Q: What is the target, and where is the site?

A: It is an NmrA-like domain-containing protein from Hericium alpestre, possibly just one domain. The site spans strands, helices and adjoining loops.

Q: Here is the target: MQNLSIPSTLESHVLPIAFSSTILQGFLDLHDLAAVAASILLSPADHIRARYELVGVNCTYADVAQALTIYSLEHGGEPVECVRVPKEVALKAMEDRGVIRDDFGRRALEVMFDYYDTRGIPGSTNILRWLLGREPTTWEGLIKRELDTASK

And the starting minibinder: MSSSFFFNGPVYIDVTPPDDSPDEPDAIFEPDDFSDPPLRRNRGADLLDDLREDLEEFIDDNFDRGDEEVLRNVSFLFRRIIELLEEEQ

In silico complex, binder last:
Amino acid sequence: MQNLSIPSTLESHVLPIAFSSTILQGFLDLHDLAAVAASILLSPADHIRARYELVGVNCTYADVAQALTIYSLEHGGEPVECVRVPKEVALKAMEDRGVIRDDFGRRALEVMFDYYDTRGIPGSTNILRWLLGREPTTWEGLIKRELDTASK
Amino acid sequence: MSSSFFFNGPVYIDVTPPDDSPDEPDAIFEPDDFSDPPLRRNRGADLLDDLREDLEEFIDDNFDRGDEEVLRNVSFLFRRIIELLEEEQ
């Protein structure tokens, strides 16, 4: 979830992505991840040898854009639109930012974008819910948290 | 503006006993290429000191190379974990 810059996306009215906006993807809030990690670290014997798949919400990037649109319209802004960009444009931008450092890294991300575009990578939300003891953070909840905090 | 091309998938946590032969289990987080895998979540009584050292080392290793967003997110995650552990102490 935190890999999305919410303020700049609301200012630009564009959510650019290198893959389909209609394929289901898994998302996780770093606050929820930190809470689970701390819970495991406080009681490691209860979790020994466990392998957890952690996802907070499964939705499409169209759903993310809609959550941003709802918040934006409630605050006098404009709708947010998913805009598909060519994979090569996205890879170039990531190289320019130093995220891609070698040919292996570039190929790994290229394969991941193709996977997101064809199959998506959703996951199970039950483990996170169980470990948290509450409902995971929603996109709506995250957007409000990040923007209400930033509005000082 | 560094946010346009990132996305998430499932995060996998593998809780490895401290005495395992390999120091790095197969805890590589395939969907999130911008975070270091958490390698030693299952540490002994000096957990807080070890987390602080790992955070300092990550920051030092990635400060000159890092995407500001990746560095910020990983630093937030570790700092938040440390805060939650301190609240239980």

How certain are the answers?

A: All structures and outcomes are computed, so they are plausible but untested. Each variant is compared with the parent sequence, the best so far.

Q: How would binding shift with I13E and L77F?

A: It would likely weaken. These swaps sit in the binder's second strand and second helix. Neither parent nor variant has a reliable pose, so contacts offer no explanation.

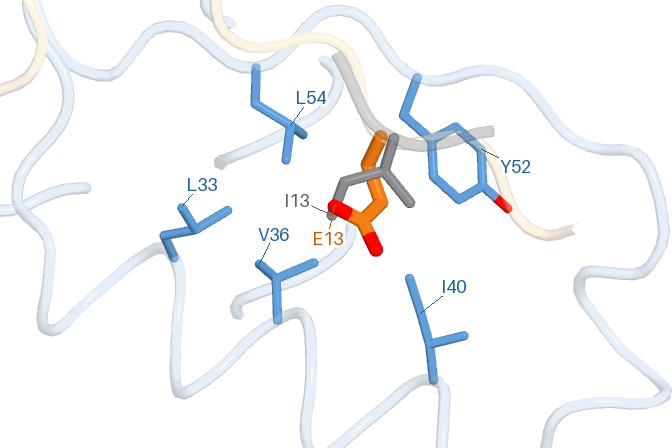
I13E near target Leu33, Ile40 and Leu54, with old side chains gray, new ones orange and target residues blue. Only one of the repeated predictions is pictured each time, with dashes for its possible hydrogen bonds; a bond that most other predictions lack is treated as absent in the text.

Q: Does the binder bind better with F6M and D14T?

A: Yes, predictions favor it, and a credible pose appears. Met6, in the first strand, nestles against target Phe27, Leu28, Asp29, Trp139 and Leu142, while second-strand Thr14 only grazes target Ala50 and Arg51. Flexible methionine may suit this largely hydrophobic patch, though neither swap is isolated. Both carry forward.

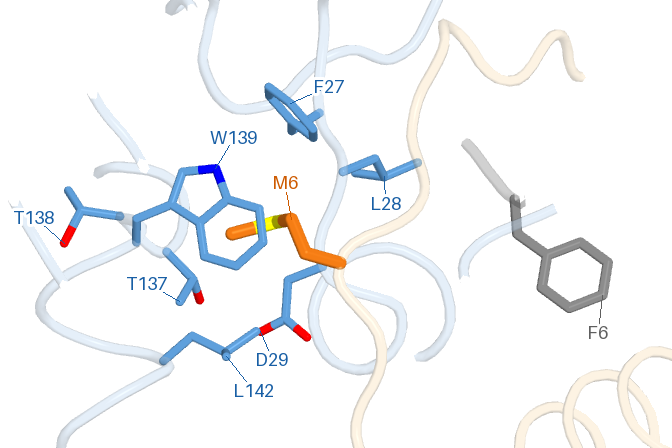
F6M by target Phe27, Trp139 and Leu142, with the old binder overlaid on the new pose.

Q: Is L51W likely to hurt the interaction?

A: Yes, it likely does. In the first helix, Trp51 presses on target Leu41, which Leu51 only brushed, but binder Leu47 loses that contact. The larger ring may crowd its neighbor.

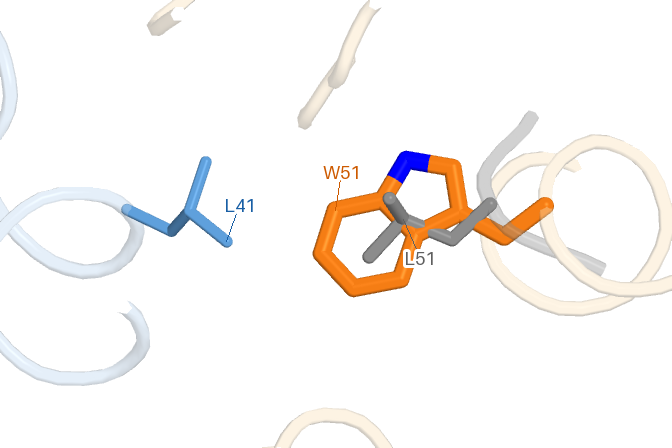
L51W beside target Leu41.

Q: Are N8L, P10W and I81Y deleterious to binding?

A: Yes, severely so in the prediction, with no dependable pose left. Binder Asn8 had hydrogen-bonded to target Tyr61 and the Gly26 backbone, which leucine's side chain cannot do. Loop residue Pro10 lay against target Val55 and Ile121, and helical Ile81 against Ala34, Ala37 and Ala38, where large rings may not fit.

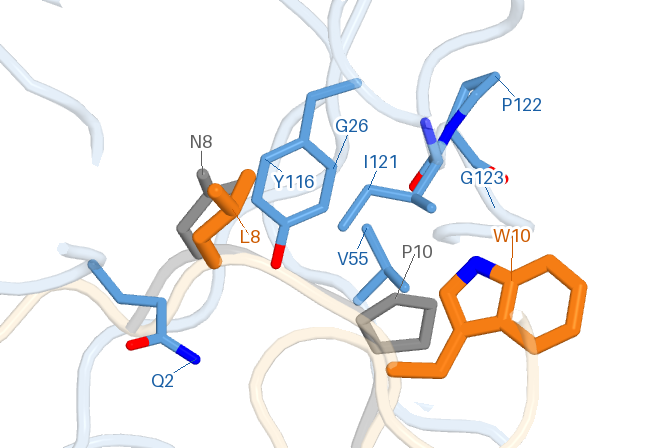
N8L and P10W near target Gly26, Val55 and Ile121.

Q: If we make S2G and I13T, do we lose affinity?

A: Yes, predicted affinity falls sharply and the pose becomes uncertain. Binder Ser2 hardly touched the target, whereas Ile13 packed against target Ile40 and Leu54. Smaller, polar threonine is therefore the likelier culprit.

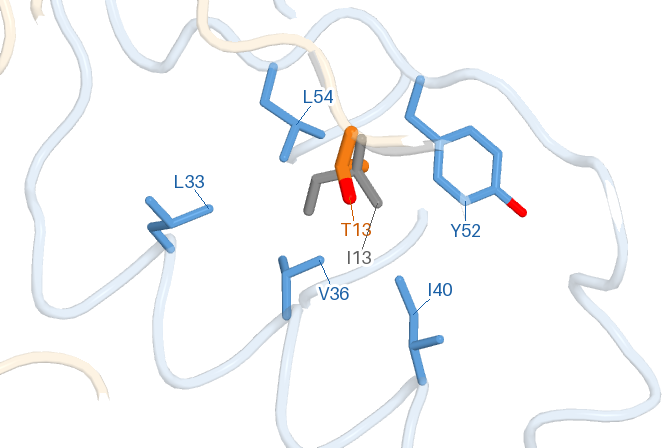
I13T near target Ile40, Tyr52 and Leu54.

Q: How would binding shift with N8H?

A: It would probably not shift. His8 keeps the hydrogen bond to target Tyr61, trades the one to Gly26 for Gln25, and adds packing against Phe19, Tyr116 and Ile121. Binder Glu69 loses its salt bridge to target Arg97, perhaps offsetting the gains. The parent stays.

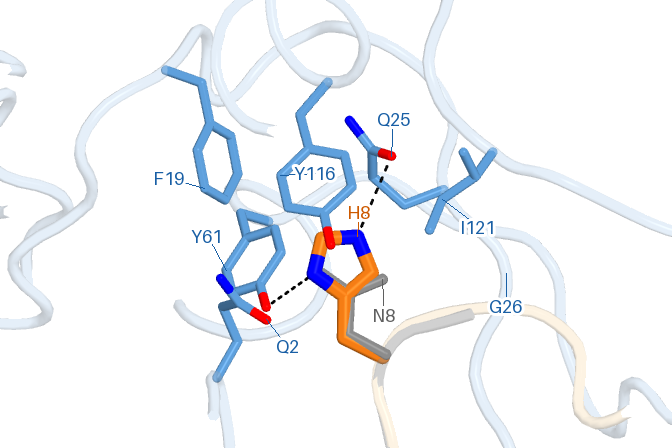
N8H among target Phe19, Gln25, Tyr61 and Tyr116.

Q: Does the binder bind better with S3A?

A: No, predicted binding is about the same. Binder Ser3 has no stable contact and Ala3 merely skims target Leu4, so little seems at stake. Ser3 remains.

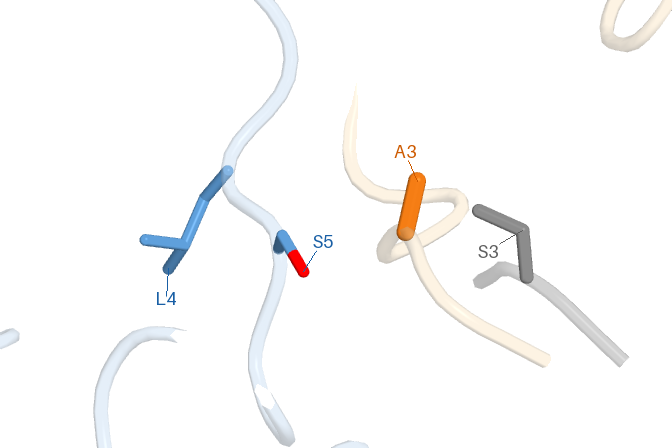
S3A near target Leu4 and Ser5, with the old binder overlaid on the new pose.

Q: Are V11H, Y12W and L85Y likely to hurt?

A: Yes, likely a great deal, and no clear pose survives. On the second strand, Val11 packed against target Leu28 and Leu33, and Tyr12 hydrogen-bonded to Glu53. Helical Leu85 met target Ala38, Leu41 and Leu42. Added bulk or the lost hydroxyl could be responsible.

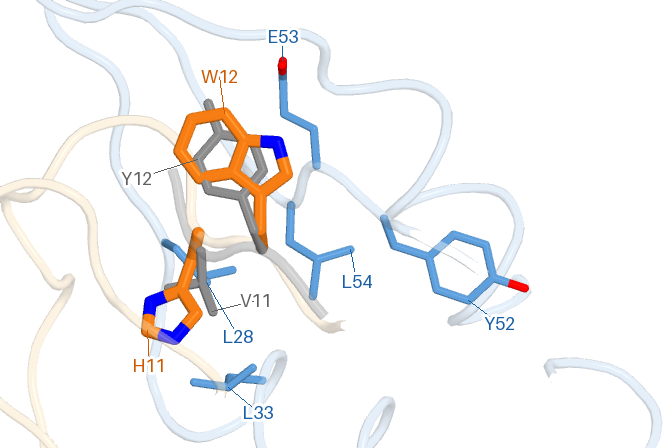
V11H and Y12W near target Leu28, Leu33 and Glu53.

Q: Is A27V deleterious to binding?

A: No, it is predicted to be advantageous. In the third strand, Val27 reaches target Leu41, where Ala27 made no lasting contact. Binder Leu47 leaves Leu41, but Ile13 and Phe29 gain target Leu33, and Phe34 gains Leu30. The larger side chain plausibly fills a hydrophobic gap, and it is kept.

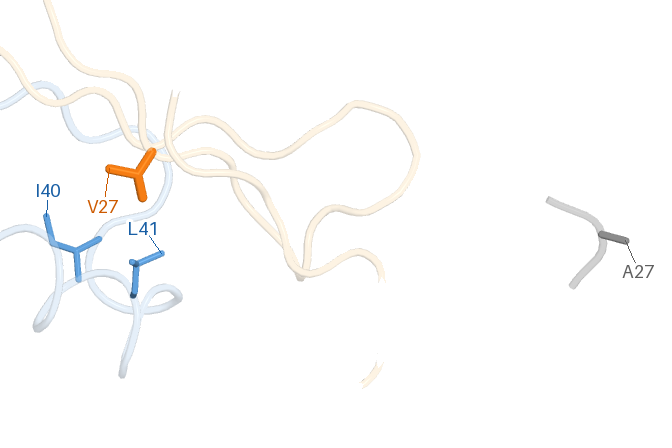
A27V beside target Ile40 and Leu41, with the old binder overlaid on the new pose.

Q: If we make N8H, I13L and F29M, do we lose affinity?

A: No, we are predicted to gain it. His8 again bonds to target Gln25 and Tyr61. Leu13 retains target Ile40 and Leu54 but drops Leu33, while third-strand Met29 holds Leu33 and drops Ala37. N8H was neutral earlier, so the gain may come from the other swaps or the combination. All three enter the parent sequence.

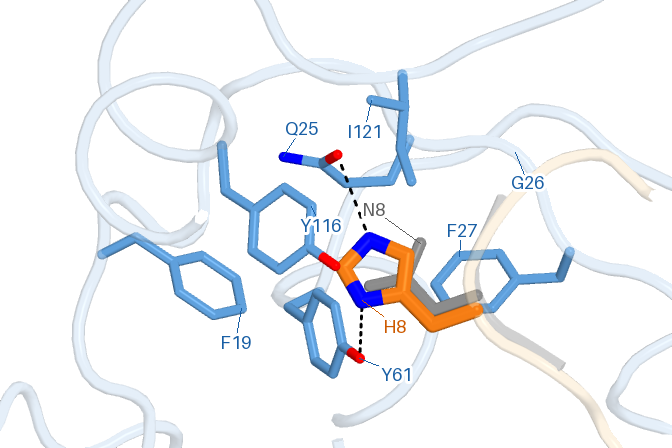
N8H among target Gln25, Phe27, Tyr61 and Ile121.

Q: How would binding shift with L39A and D60R?

A: It would likely weaken greatly. Loop residue Leu39 only grazed target Ala37, and neither Ala39 nor either residue at helical position 60 makes steady contact. The contacts don't explain the drop; the binder's own fold may suffer.

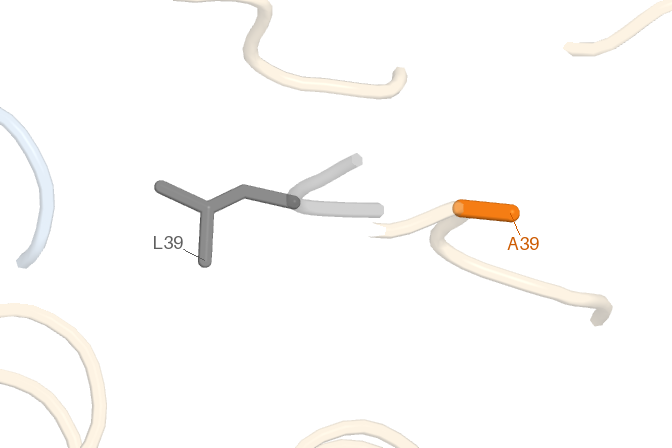
L39A, with the old binder overlaid on the new pose and no target residue close enough to draw.

Q: Does the binder bind better with F5G, F76L and I81L?

A: No, predicted binding is far worse, without a trustworthy pose. Binder Phe5 and Phe76 both covered target Leu30, so losing two rings may expose it. Leu81 may also fit the target's alanines less well than Ile81.

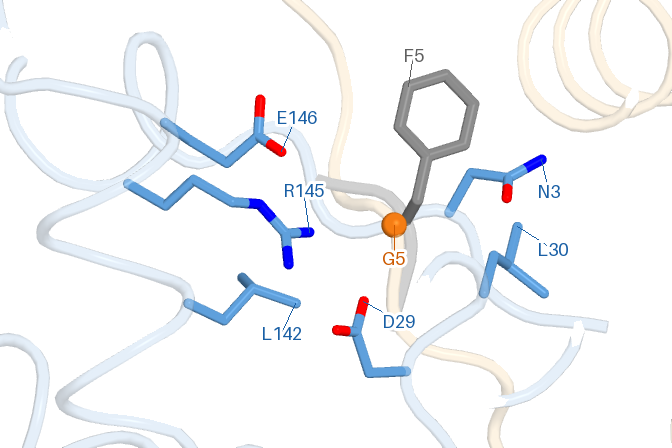
F5G near target Asp29, Leu30 and Glu146.

Q: Are V27I, G66R and R80S likely to hurt?

A: No, they should help, according to the prediction. Ile27 extends valine's contact with target Leu41 to Ala37 and Ile40. Arg66, in a loop, only brushes target Arg101, and helical Ser80 touches Ala34 more lightly than Arg80 did. Fuller packing at 27 is a plausible but unisolated cause. All three are retained.

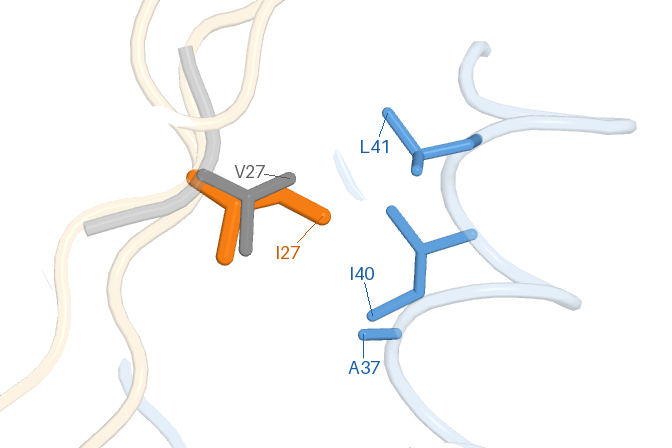
V27I against target Ala37, Ile40 and Leu41.

Q: Are S3A and N73Q deleterious to binding?

A: Yes, strongly so in the model, and the pose is no longer reliable. S3A was harmless in an earlier parent, which points toward N73Q. Helical Asn73 rested on target Leu30, where glutamine may be too long.

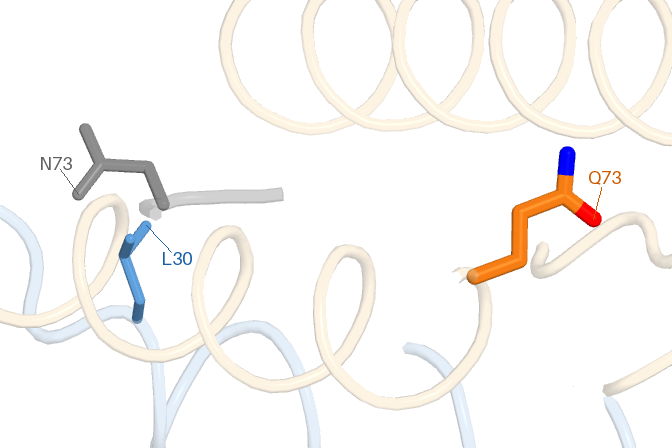
N73Q near target Leu30, with the variant overlaid on the earlier pose.

Q: If we make M29L, do we lose affinity?

A: Yes, expected affinity falls steeply. Leu29 still meets target Leu33, and binder Phe7 and Pro10 gain contacts. However, binder Phe34 and Asn73 leave target Leu30, and binder Arg41 loses its hydrogen bond to the target's Leu41 backbone. Leucine's shape may disturb packing that methionine and phenylalanine allow.

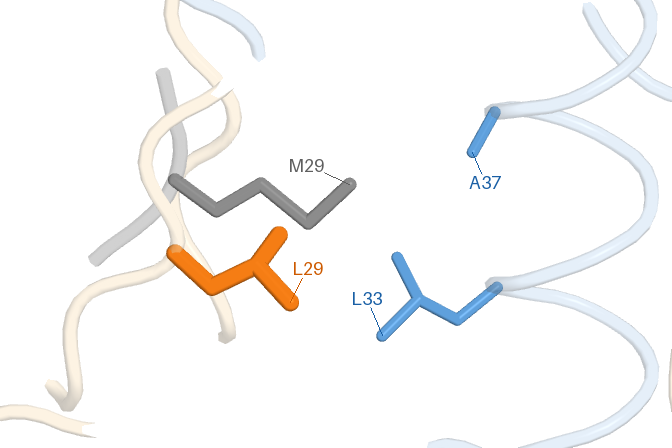
M29L beside target Leu33 and Ala37.

Q: How would binding shift with R40E and I81V?

A: It would likely weaken markedly, leaving the pose unresolved. Shorter Val81 may underfill the space Ile81 occupied over target Ala34, Ala37 and Ala38. Loop residue Arg40 had no steady target contact, but reversing its charge could unsettle the binder.

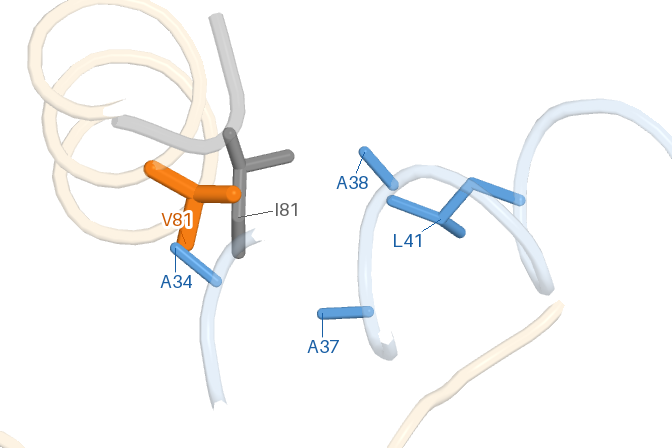
I81V near target Ala34, Ala37 and Ala38.

Q: Does the binder bind better with L13N, E69Y and L85G?

A: No, it is predicted to be much worse, with no convincing pose. Binder Leu13 packed on target Ile40, Tyr52 and Leu54, Glu69 on Asn3, and Leu85 on Ala38 and Leu42. Polar Asn13 and helix-weakening Gly85 probably strip two hydrophobic anchors, though blame cannot be divided.

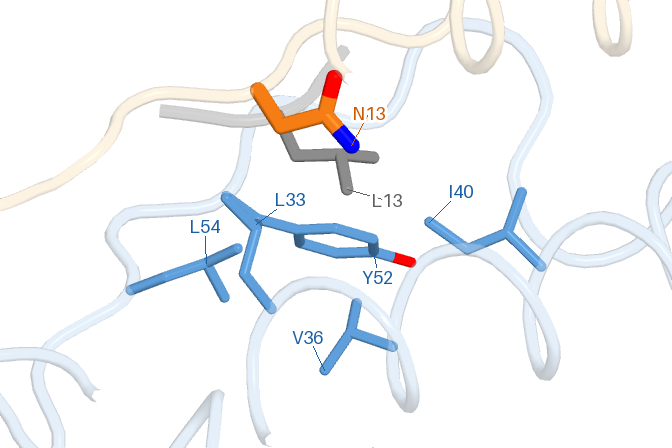
L13N near target Ile40, Tyr52 and Leu54.

Q: Which design comes out best?

A: The variant that adds V27I, G66R and R80S, which also carries F6M, N8H, I13L, D14T and F29M. It has a confident modelled interface and is predicted to bind far better than the start.

Its sequence: MSSSFMFHGPVYLTVTPPDDSPDEPDIIMEPDDFSDPPLRRNRGADLLDDLREDLEEFIDDNFDRRDEEVLRNVSFLFRSIIELLEEEQ

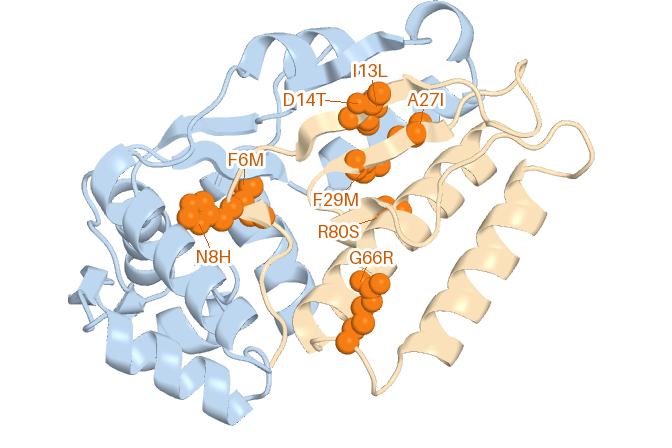
The final complex, with the target pale blue, the binder pale orange and side chains that differ from the start as orange spheres.

Q: What does this target want from a binder?

A: The predictions favor strands that pair backbone to backbone with target Gly26, Leu28, Tyr52 and Leu54. Along them, they favor binder Met6 against target Trp139 and Leu142, a hydrogen-bonding histidine or asparagine at 8, compact Val11, and leucine or isoleucine at 13.

The target's helix calls for closely fitted, mostly hydrophobic cover: binder Phe5, Asn73 and Phe76 on Leu30, Met29 on Leu33, Ile27 on Ile40 and Leu41, Ile81 on the alanines, and Leu85 on Leu42.

The predictions argue against Leu29 and Trp51. Less certainly, since these come from combined swaps, they argue against polar residues at 13, lengthening Asn73, and replacing Ile81 or Leu85.